User: Which surface of the Oxalobacteraceae host attachment protein does this nanobody cover?

Target sequence: MAATWIVSANASRARFFSQSNLTDPLEEFEDMVNDAARLSTSEVETDRMGPTSAGKSIHNVGGATPNKTFEPKQMPDKRAAEFFARDIAEYLLRAHREGRFQQLSLVVSPQFLGALRKFLDPSLQDAVKLELNKDYTHFSPEELRQHIQMH

Starting nanobody: QVQLQESGGGLVQPGGSLRLSCAASGDISSLYKTGWYRQAPGHQRELVAVKYNDGKEEYTESVKGRFTISRDNARKMVYLQMNSLKPEDTAVYYCNARLATDVDDITWFDNYWGQGTQVTVSS

Here is the predicted structure of the unmutated complex.
Amino acid sequence: MAATWIVSANASRARFFSQSNLTDPLEEFEDMVNDAARLSTSEVETDRMGPTSAGKSIHNVGGATPNKTFEPKQMPDKRAAEFFARDIAEYLLRAHREGRFQQLSLVVSPQFLGALRKFLDPSLQDAVKLELNKDYTHFSPEELRQHIQMH
Amino acid sequence: QVQLQESGGGLVQPGGSLRLSCAASGDISSLYKTGWYRQAPGHQRELVAVKYNDGKEEYTESVKGRFTISRDNARKMVYLQMNSLKPEDTAVYYCNARLATDVDDITWFDNYWGQGTQVTVSS
């Protein structure tokens, strides 16, 4: 029987499980953490969706005229989430092309699912068997299995 | 259950045209997207054209501007108009219907495939 992969994810974490048969336990084999989600500082980056900005590495104190850079990057978590979603999608595409799974189940927080879908290759989208818009990244494998099994 | 039947394949000269038809039977009320895939000998099945239930269309790059997908909801038909055909378009063409069924918080996807229709482009 072809393997099914289950991805349980939010913008900060993605856990990957495999299951050979519908009744088998889920086997976790990968746990990705979004490094930007581990930043607890107030670090904010300038929004780069506008025109390309000139260098902004200003460290001068006093006397310096403030740079007219747009204040501040409005959604730094959003950019980090998009990079994370792209990383997940690239990992999945490579594994799918290598034949490591035939079907994909997505259990992804509502806030992150849109970002993830944006980067999924059409072949991956066609392999999706199940979508659940919930953040179950805190569940044990058995708890997760019970929630995605038949109702 | 959903069943799909393709028709309209055949032999055509380069530069010619064909129109493929796919008739669906069964309950397609939960249709998510439908479209056409093709497979040449020794190659993997590839997407050709797909139409989502919201009307969005996608085409593989090699057929853009030459192929047009359309759908007749009343007759449960999907069509592929293929113009300016090239030998590289030679393949078995398969109709696909992908359904999305919501049960509680879970969306289940199911794919249905036709048997395929041969398209051959040669002089």

Advisor: It covers a helix end and the following strand, roughly target Gln125 to Lys134, plus His151, mostly with its CDR3 loop. Numbering is sequential along each chain, not an antibody scheme. Every structure and binding effect here is computed, not measured. Each candidate carries substitutions in the binder and is compared with the incumbent, the best design so far.

User: How would you describe the impact of Lys33Asn with Trp108Ile?

Advisor: Negative, the prediction says. CDR1 position 33 loses its salt bridge to target Asp126, and CDR3 position 108 stops packing on target Leu130. Binder Leu47 and Tyr52 gain contacts, apparently too little to compensate. The starting design stays.

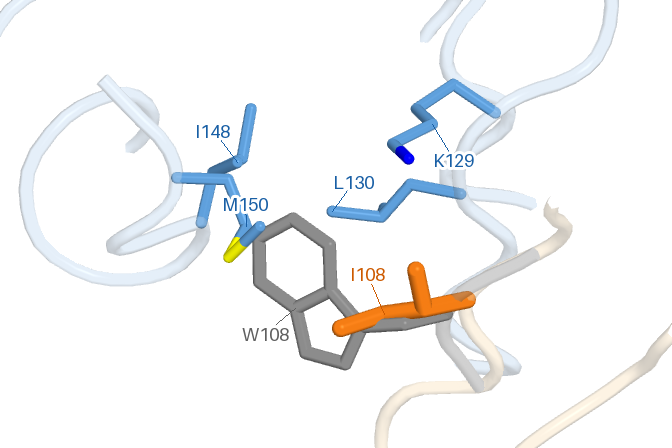
Trp108Ile near target Lys129 and Leu130, with the old side chain gray, the new orange and the target blue. In every panel, a dashed line is a polar contact in that particular model; the text counts only contacts that most of the models share.

User: What's the verdict on Asp104Ser with Phe109Asp?

Advisor: Very unfavorable: far weaker predicted binding, with no reliable pose. Asp104 has no steady contact, but Phe109 lies against target Val128, Lys129 and Glu131. Replacing that ring with a negative charge near Glu131 is the likelier problem.

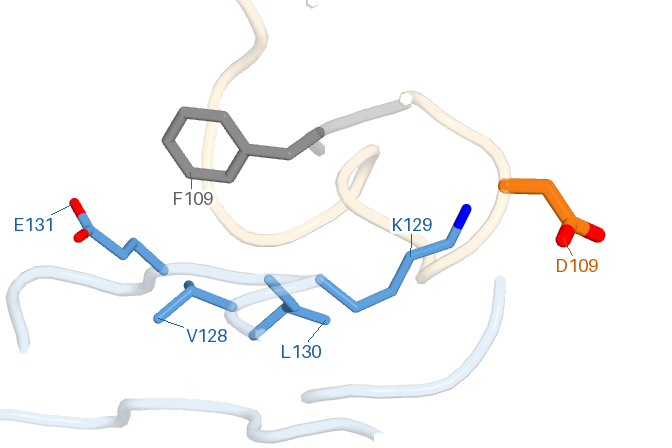
Phe109Asp, overlaid on the earlier pose, beside target Val128 to Glu131.

User: What would you expect Lys33Asn with Glu58Tyr to do to binding?

Advisor: Probably strengthen it, making this the incumbent. Asn33 trades the Asp126 salt bridge for a hydrogen bond to target Gln125, and binder Tyr37 switches likewise. In CDR2, Tyr58 packs on target Pro122, where glutamate had no steady contact, and framework Leu47 joins it. Aromatic rings suit proline's nonpolar face, though neither substitution is tested alone.

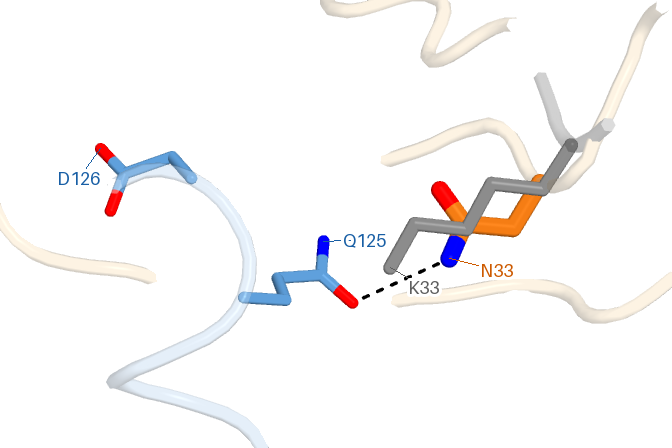
Lys33Asn beside target Gln125 and Asp126.

User: Do Asp102Thr and Ile106Ser make the association less stable?

Advisor: No, it is predicted to become more stable, and both carry forward. CDR3 position 102 has no steady contact either way. Position 106 gives up packing on target Leu130 and Leu132 and hydrogen-bonds to His151. That bond may help, as may shedding a negative charge at 102.

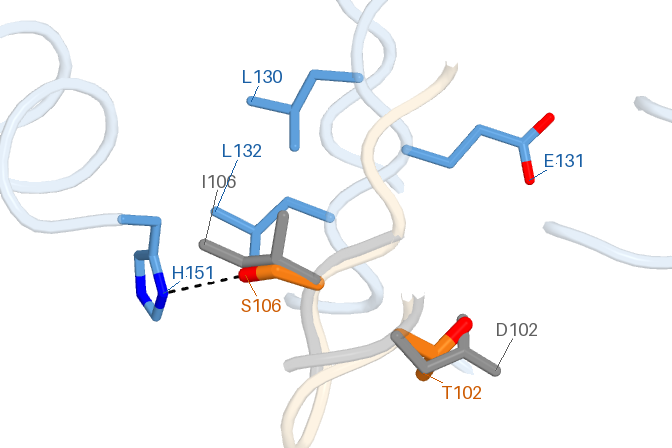
Ile106Ser and Asp102Thr, with target Leu130, Leu132 and His151.

User: Is the interaction likely to be reinforced by Tyr58Ile with Trp108Phe?

Advisor: No, likely badly undermined. Ile58 still meets target Pro122, and Phe108 still meets target Leu130 and His151. Both side chains are smaller, but the contacts don't explain the drop.

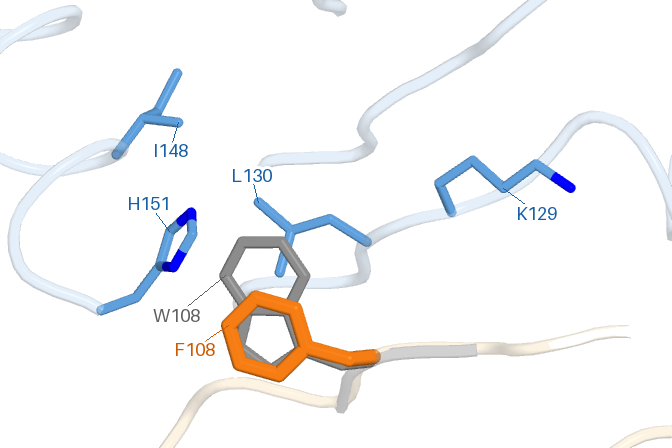
Trp108Phe near target Leu130 and His151.

User: Should I prioritize Tyr58His with Trp108Glu?

Advisor: No, predicted binding falls. His58 keeps contact with target Pro122, but Glu108 only grazes target Lys129, Leu130 and His151. A carboxylate is plausibly a poor replacement for a broad ring against leucine.

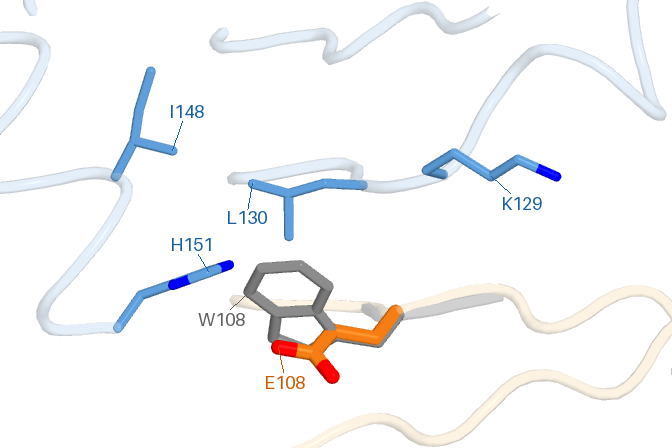
Trp108Glu near target Lys129, Leu130 and His151.

User: How would Asp105Arg with Asn111Arg affect binding?

Advisor: Very negatively, most likely, and no dependable pose emerges. In the incumbent's CDR3, Asp105 forms a salt bridge with target Lys134, and Asn111 hydrogen-bonds to the backbone of target Asp126. Arginine could repel that lysine at 105 and be too bulky at 111.

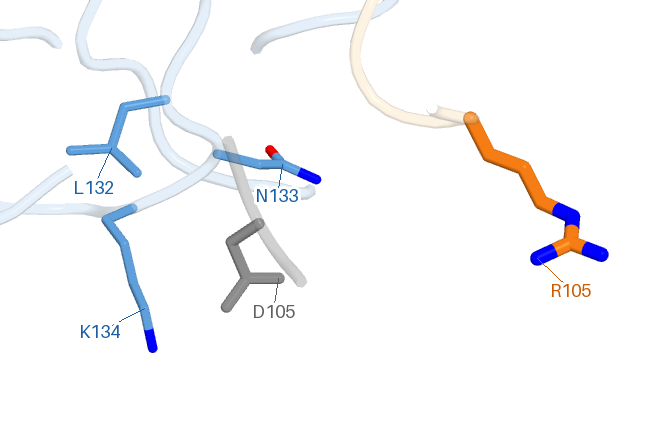
Asp105Arg, overlaid on the earlier pose, beside target Asn133 and Lys134.

User: And the verdict on Tyr58Arg with Asp105Leu?

Advisor: Unfavorable: much weaker computed binding, and the binder's placement is uncertain. Leucine cannot pair with the charge of target Lys134, and arginine removes the aromatic ring from target Pro122. Either loss could matter.

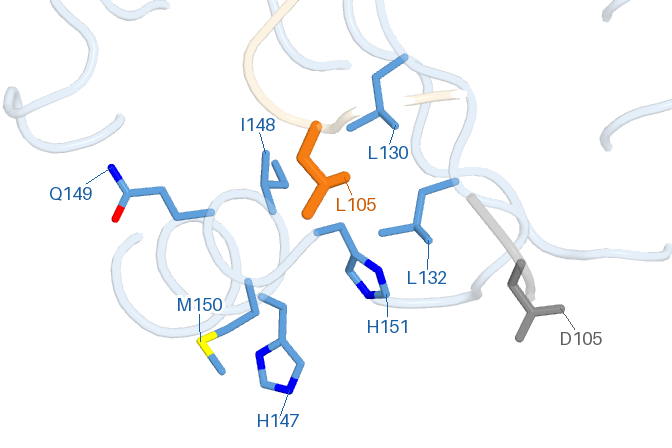
Asp105Leu, overlaid on the earlier pose, with target Leu130, Leu132 and His147 to His151.

User: What should I expect from Tyr58Pro with Asn111Lys?

Advisor: Probably much weaker binding. Lys111 gains a salt bridge to target Asp126 but loses asparagine's hydrogen bond to its backbone. Pro58 still touches target Pro122, while binder Asn33 and Tyr37 lose their bonds to target Gln125. A new charge pair need not offset the rearrangement around it.

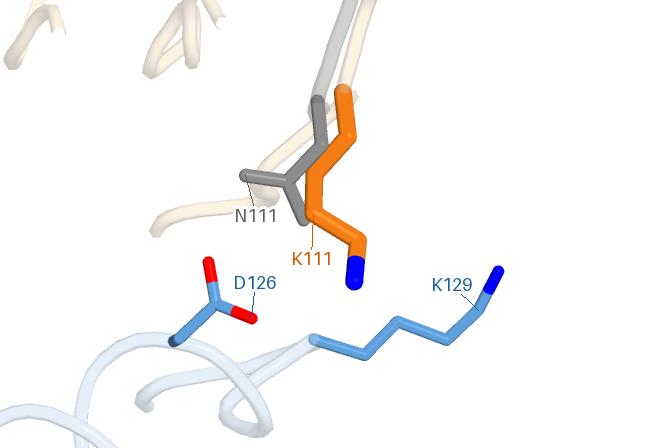
Asn111Lys beside target Asp126 and Lys129.

User: Do Asn33His and Arg98Ser destabilize the complex?

Advisor: Yes, greatly, in the prediction. His33 hydrogen-bonds to target Asp126 instead of Gln125. In CDR3, Arg98 packs on Gln125 and bonds to the target backbone there and at Val128, whereas Ser98 makes no steady contact, perhaps being too short.

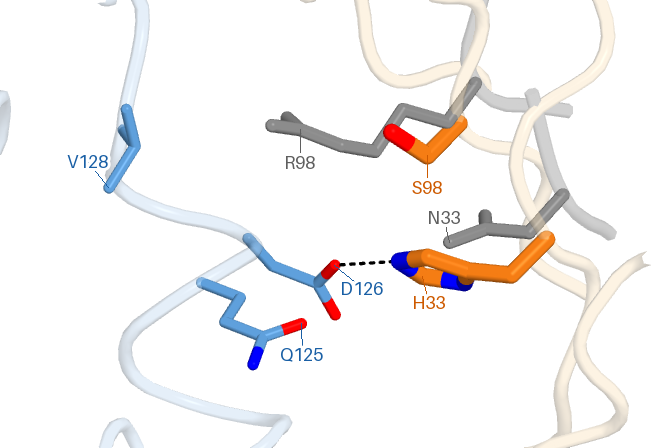
Arg98Ser and Asn33His, with target Gln125, Asp126 and Val128.

User: Are Arg98His and Phe109Tyr likely to reinforce the interaction?

Advisor: No, they likely undermine it. His98 keeps the contacts with target Gln125 but loses the bond to Val128. Tyr109 retains phenylalanine's contacts and adds a hydrogen bond to target Glu131, which may not repay the cost of taking polar groups out of water.

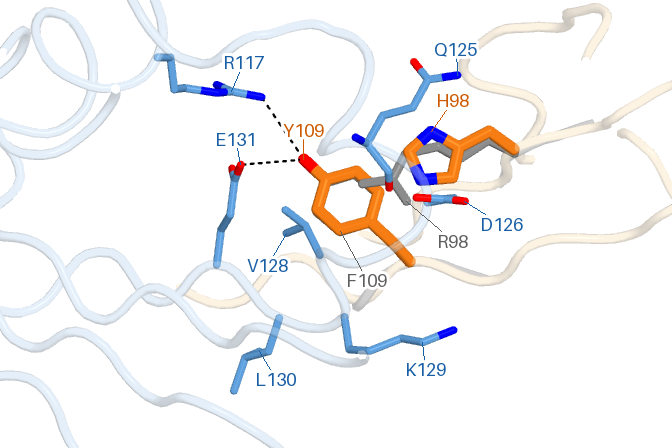
Phe109Tyr and Arg98His, with target Gln125, Val128, Lys129 and Glu131.

User: Is Ile28Leu with Arg98Ile worth prioritizing?

Advisor: Yes, predicted binding rises, and this becomes the incumbent. CDR1 position 28 has no steady contact before or after. Ile98 gives up arginine's hydrogen bonds and packs on target Gln125 and Asp126. Those bonds thus look dispensable given enough nonpolar packing, though Leu28 could contribute indirectly.

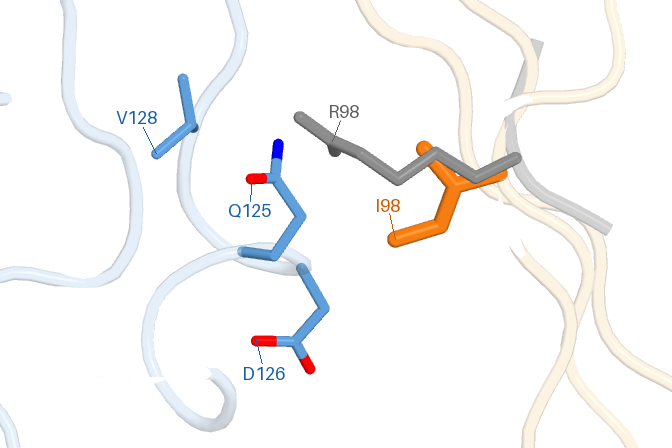
Arg98Ile beside target Gln125, Asp126 and Val128.

User: What is the impact of Asp105Gln with Phe109Asp?

Advisor: Strongly negative, most likely, without a trustworthy pose. The pair removes both the charge facing target Lys134 and the ring lying on target Val128, Lys129 and Glu131. Both candidates containing Asp109 lack a reliable pose, which casts suspicion on it.

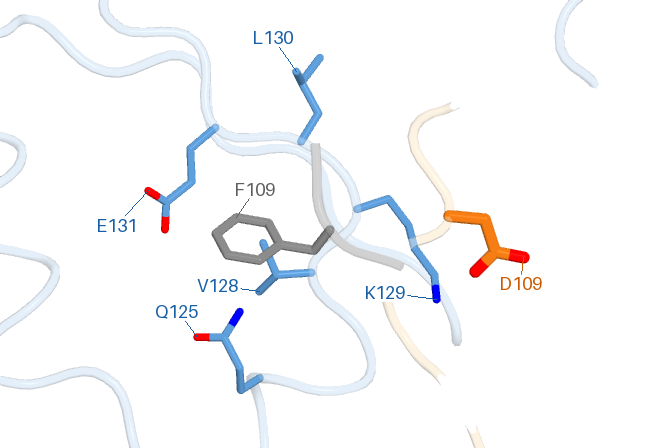
Phe109Asp, overlaid on the earlier pose, near target Val128, Lys129 and Glu131.

User: What's the binding verdict on Tyr58Gly with Asp105Asn?

Advisor: Unfavorable: weaker modelled binding. Glycine loses contact with target Pro122. Asn105 keeps the backbone hydrogen bond to target Asn133 and still packs on Lys134, but forms no salt bridge. Sharing aspartate's shape may help preserve the pose.

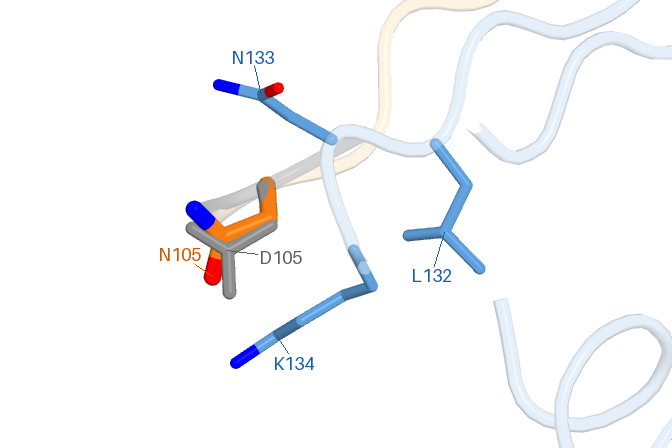
Asp105Asn beside target Asn133 and Lys134.

User: What would Tyr58Lys with Phe109Val do to binding strength?

Advisor: Probably weaken it greatly. The binder adopts a different pose, with Lys58 on target Glu28 instead of Pro122, and Val109 on target Asp135 and His138 instead of Val128, Lys129 and Glu131. The two rings may help hold the original placement.

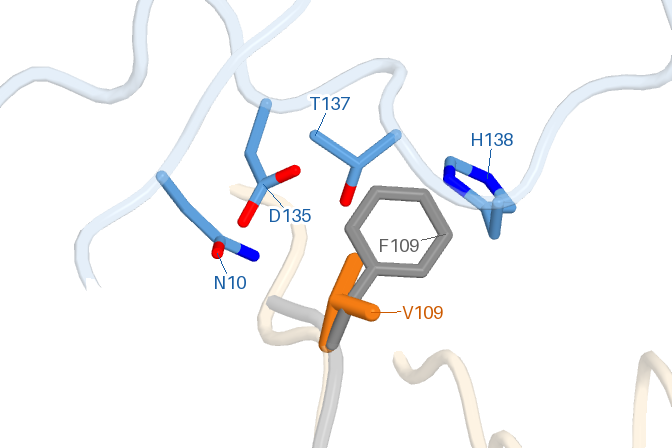
Phe109Val near target Asp135 and His138, with the old binder overlaid on the new pose.

User: Do Tyr32Asn and Tyr58Leu make the association less stable?

Advisor: Yes, far less stable, as computed. CDR1's Tyr32 packs on target Gln125, and asparagine loses that contact. Leu58 still touches target Pro122, though perhaps less snugly than a flat ring. Binder Tyr52 gains a bond to Gln125, apparently without compensating.

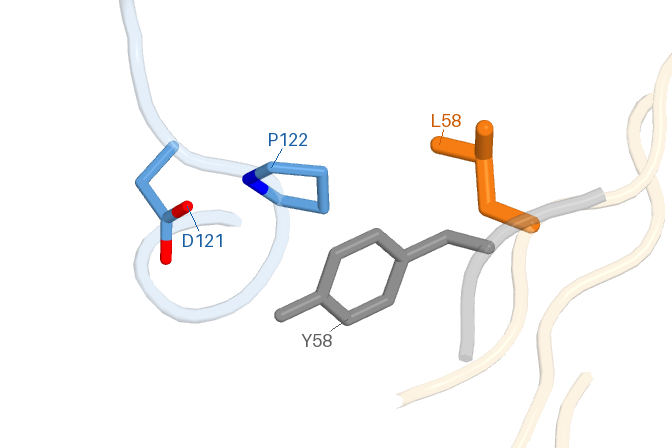
Tyr58Leu beside target Asp121 and Pro122.

User: Would Asp105Asn with Thr107Glu reinforce the interaction?

Advisor: No, likely severely undermine it, leaving the pose unresolved. The incumbent's Thr107 pairs backbone to backbone with target Glu131. Since Asn105 keeps its contacts in an earlier candidate, Glu107 is suspect: it may repel Glu131, and it favors strands less than threonine does.

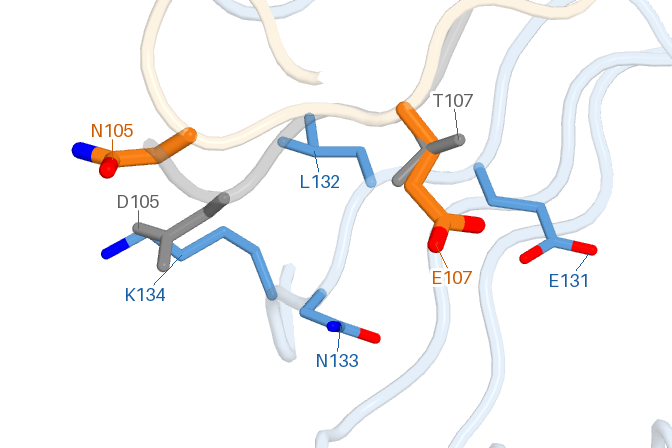
Asp105Asn and Thr107Glu, overlaid on the earlier pose, along target Glu131 to Lys134.

User: Should I prioritize Ser106His with Phe109Ile?

Advisor: No, predicted binding falls sharply. His106 exchanges the bond to target His151 for packing on Leu130, Leu132 and Met150 and bonds to the backbone of His147 and Ile148. Ile109 keeps phenylalanine's partners. However, binder Asp105 and Asn111 lose their bonds to the target backbone, suggesting that CDR3 is pushed out of position.

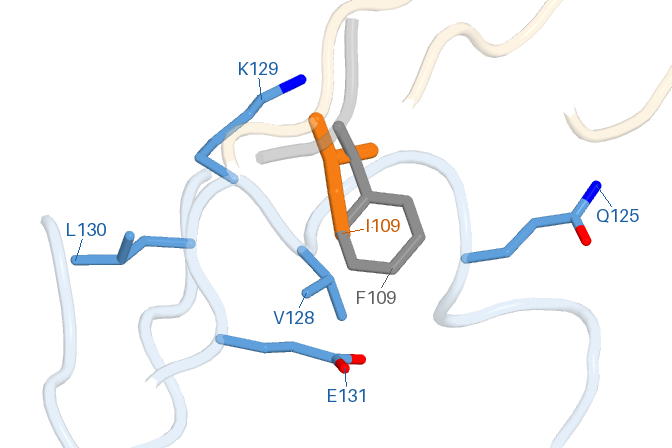
Phe109Ile near target Val128, Lys129 and Glu131.

User: Which design comes out best overall?

Advisor: The one carrying Ile28Leu, Lys33Asn, Glu58Tyr, Arg98Ile, Asp102Thr and Ile106Ser. It is predicted to bind far better than the start, with a confidently modelled interface.

Final sequence: QVQLQESGGGLVQPGGSLRLSCAASGDLSSLYNTGWYRQAPGHQRELVAVKYNDGKEYYTESVKGRFTISRDNARKMVYLQMNSLKPEDTAVYYCNAILATTVDDSTWFDNYWGQGTQVTVSS

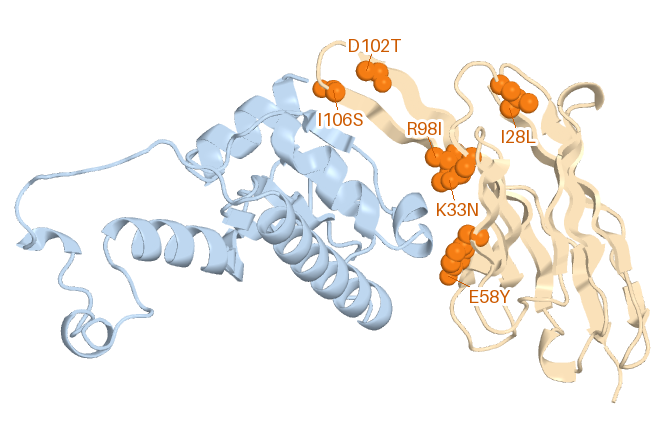
The final complex, with the target pale blue, the binder pale orange and substituted side chains as orange spheres.

User: So what does this target want from a binder?

Advisor: The predictions favor a CDR3 that runs along the target strand, with binder positions 105, 107 and 109 pairing backbone to backbone with target Asn133, Glu131 and Lys129. They favor aspartate at 105 for Lys134, small polar serine at 106 for His151, threonine at 107, tryptophan at 108 over Leu130, and phenylalanine at 109.

At the target helix, they favor binder Tyr58 and Leu47 on Pro122, Tyr32 and nonpolar Ile98 on Gln125, and Tyr37 and Asn111 at Asp126.

They argue against acidic residues at binder positions 107 to 109, losing the negative charge at 105, long basic side chains at 111, and replacing the aromatic rings. Because substitutions come in pairs, each single-position preference remains an inference.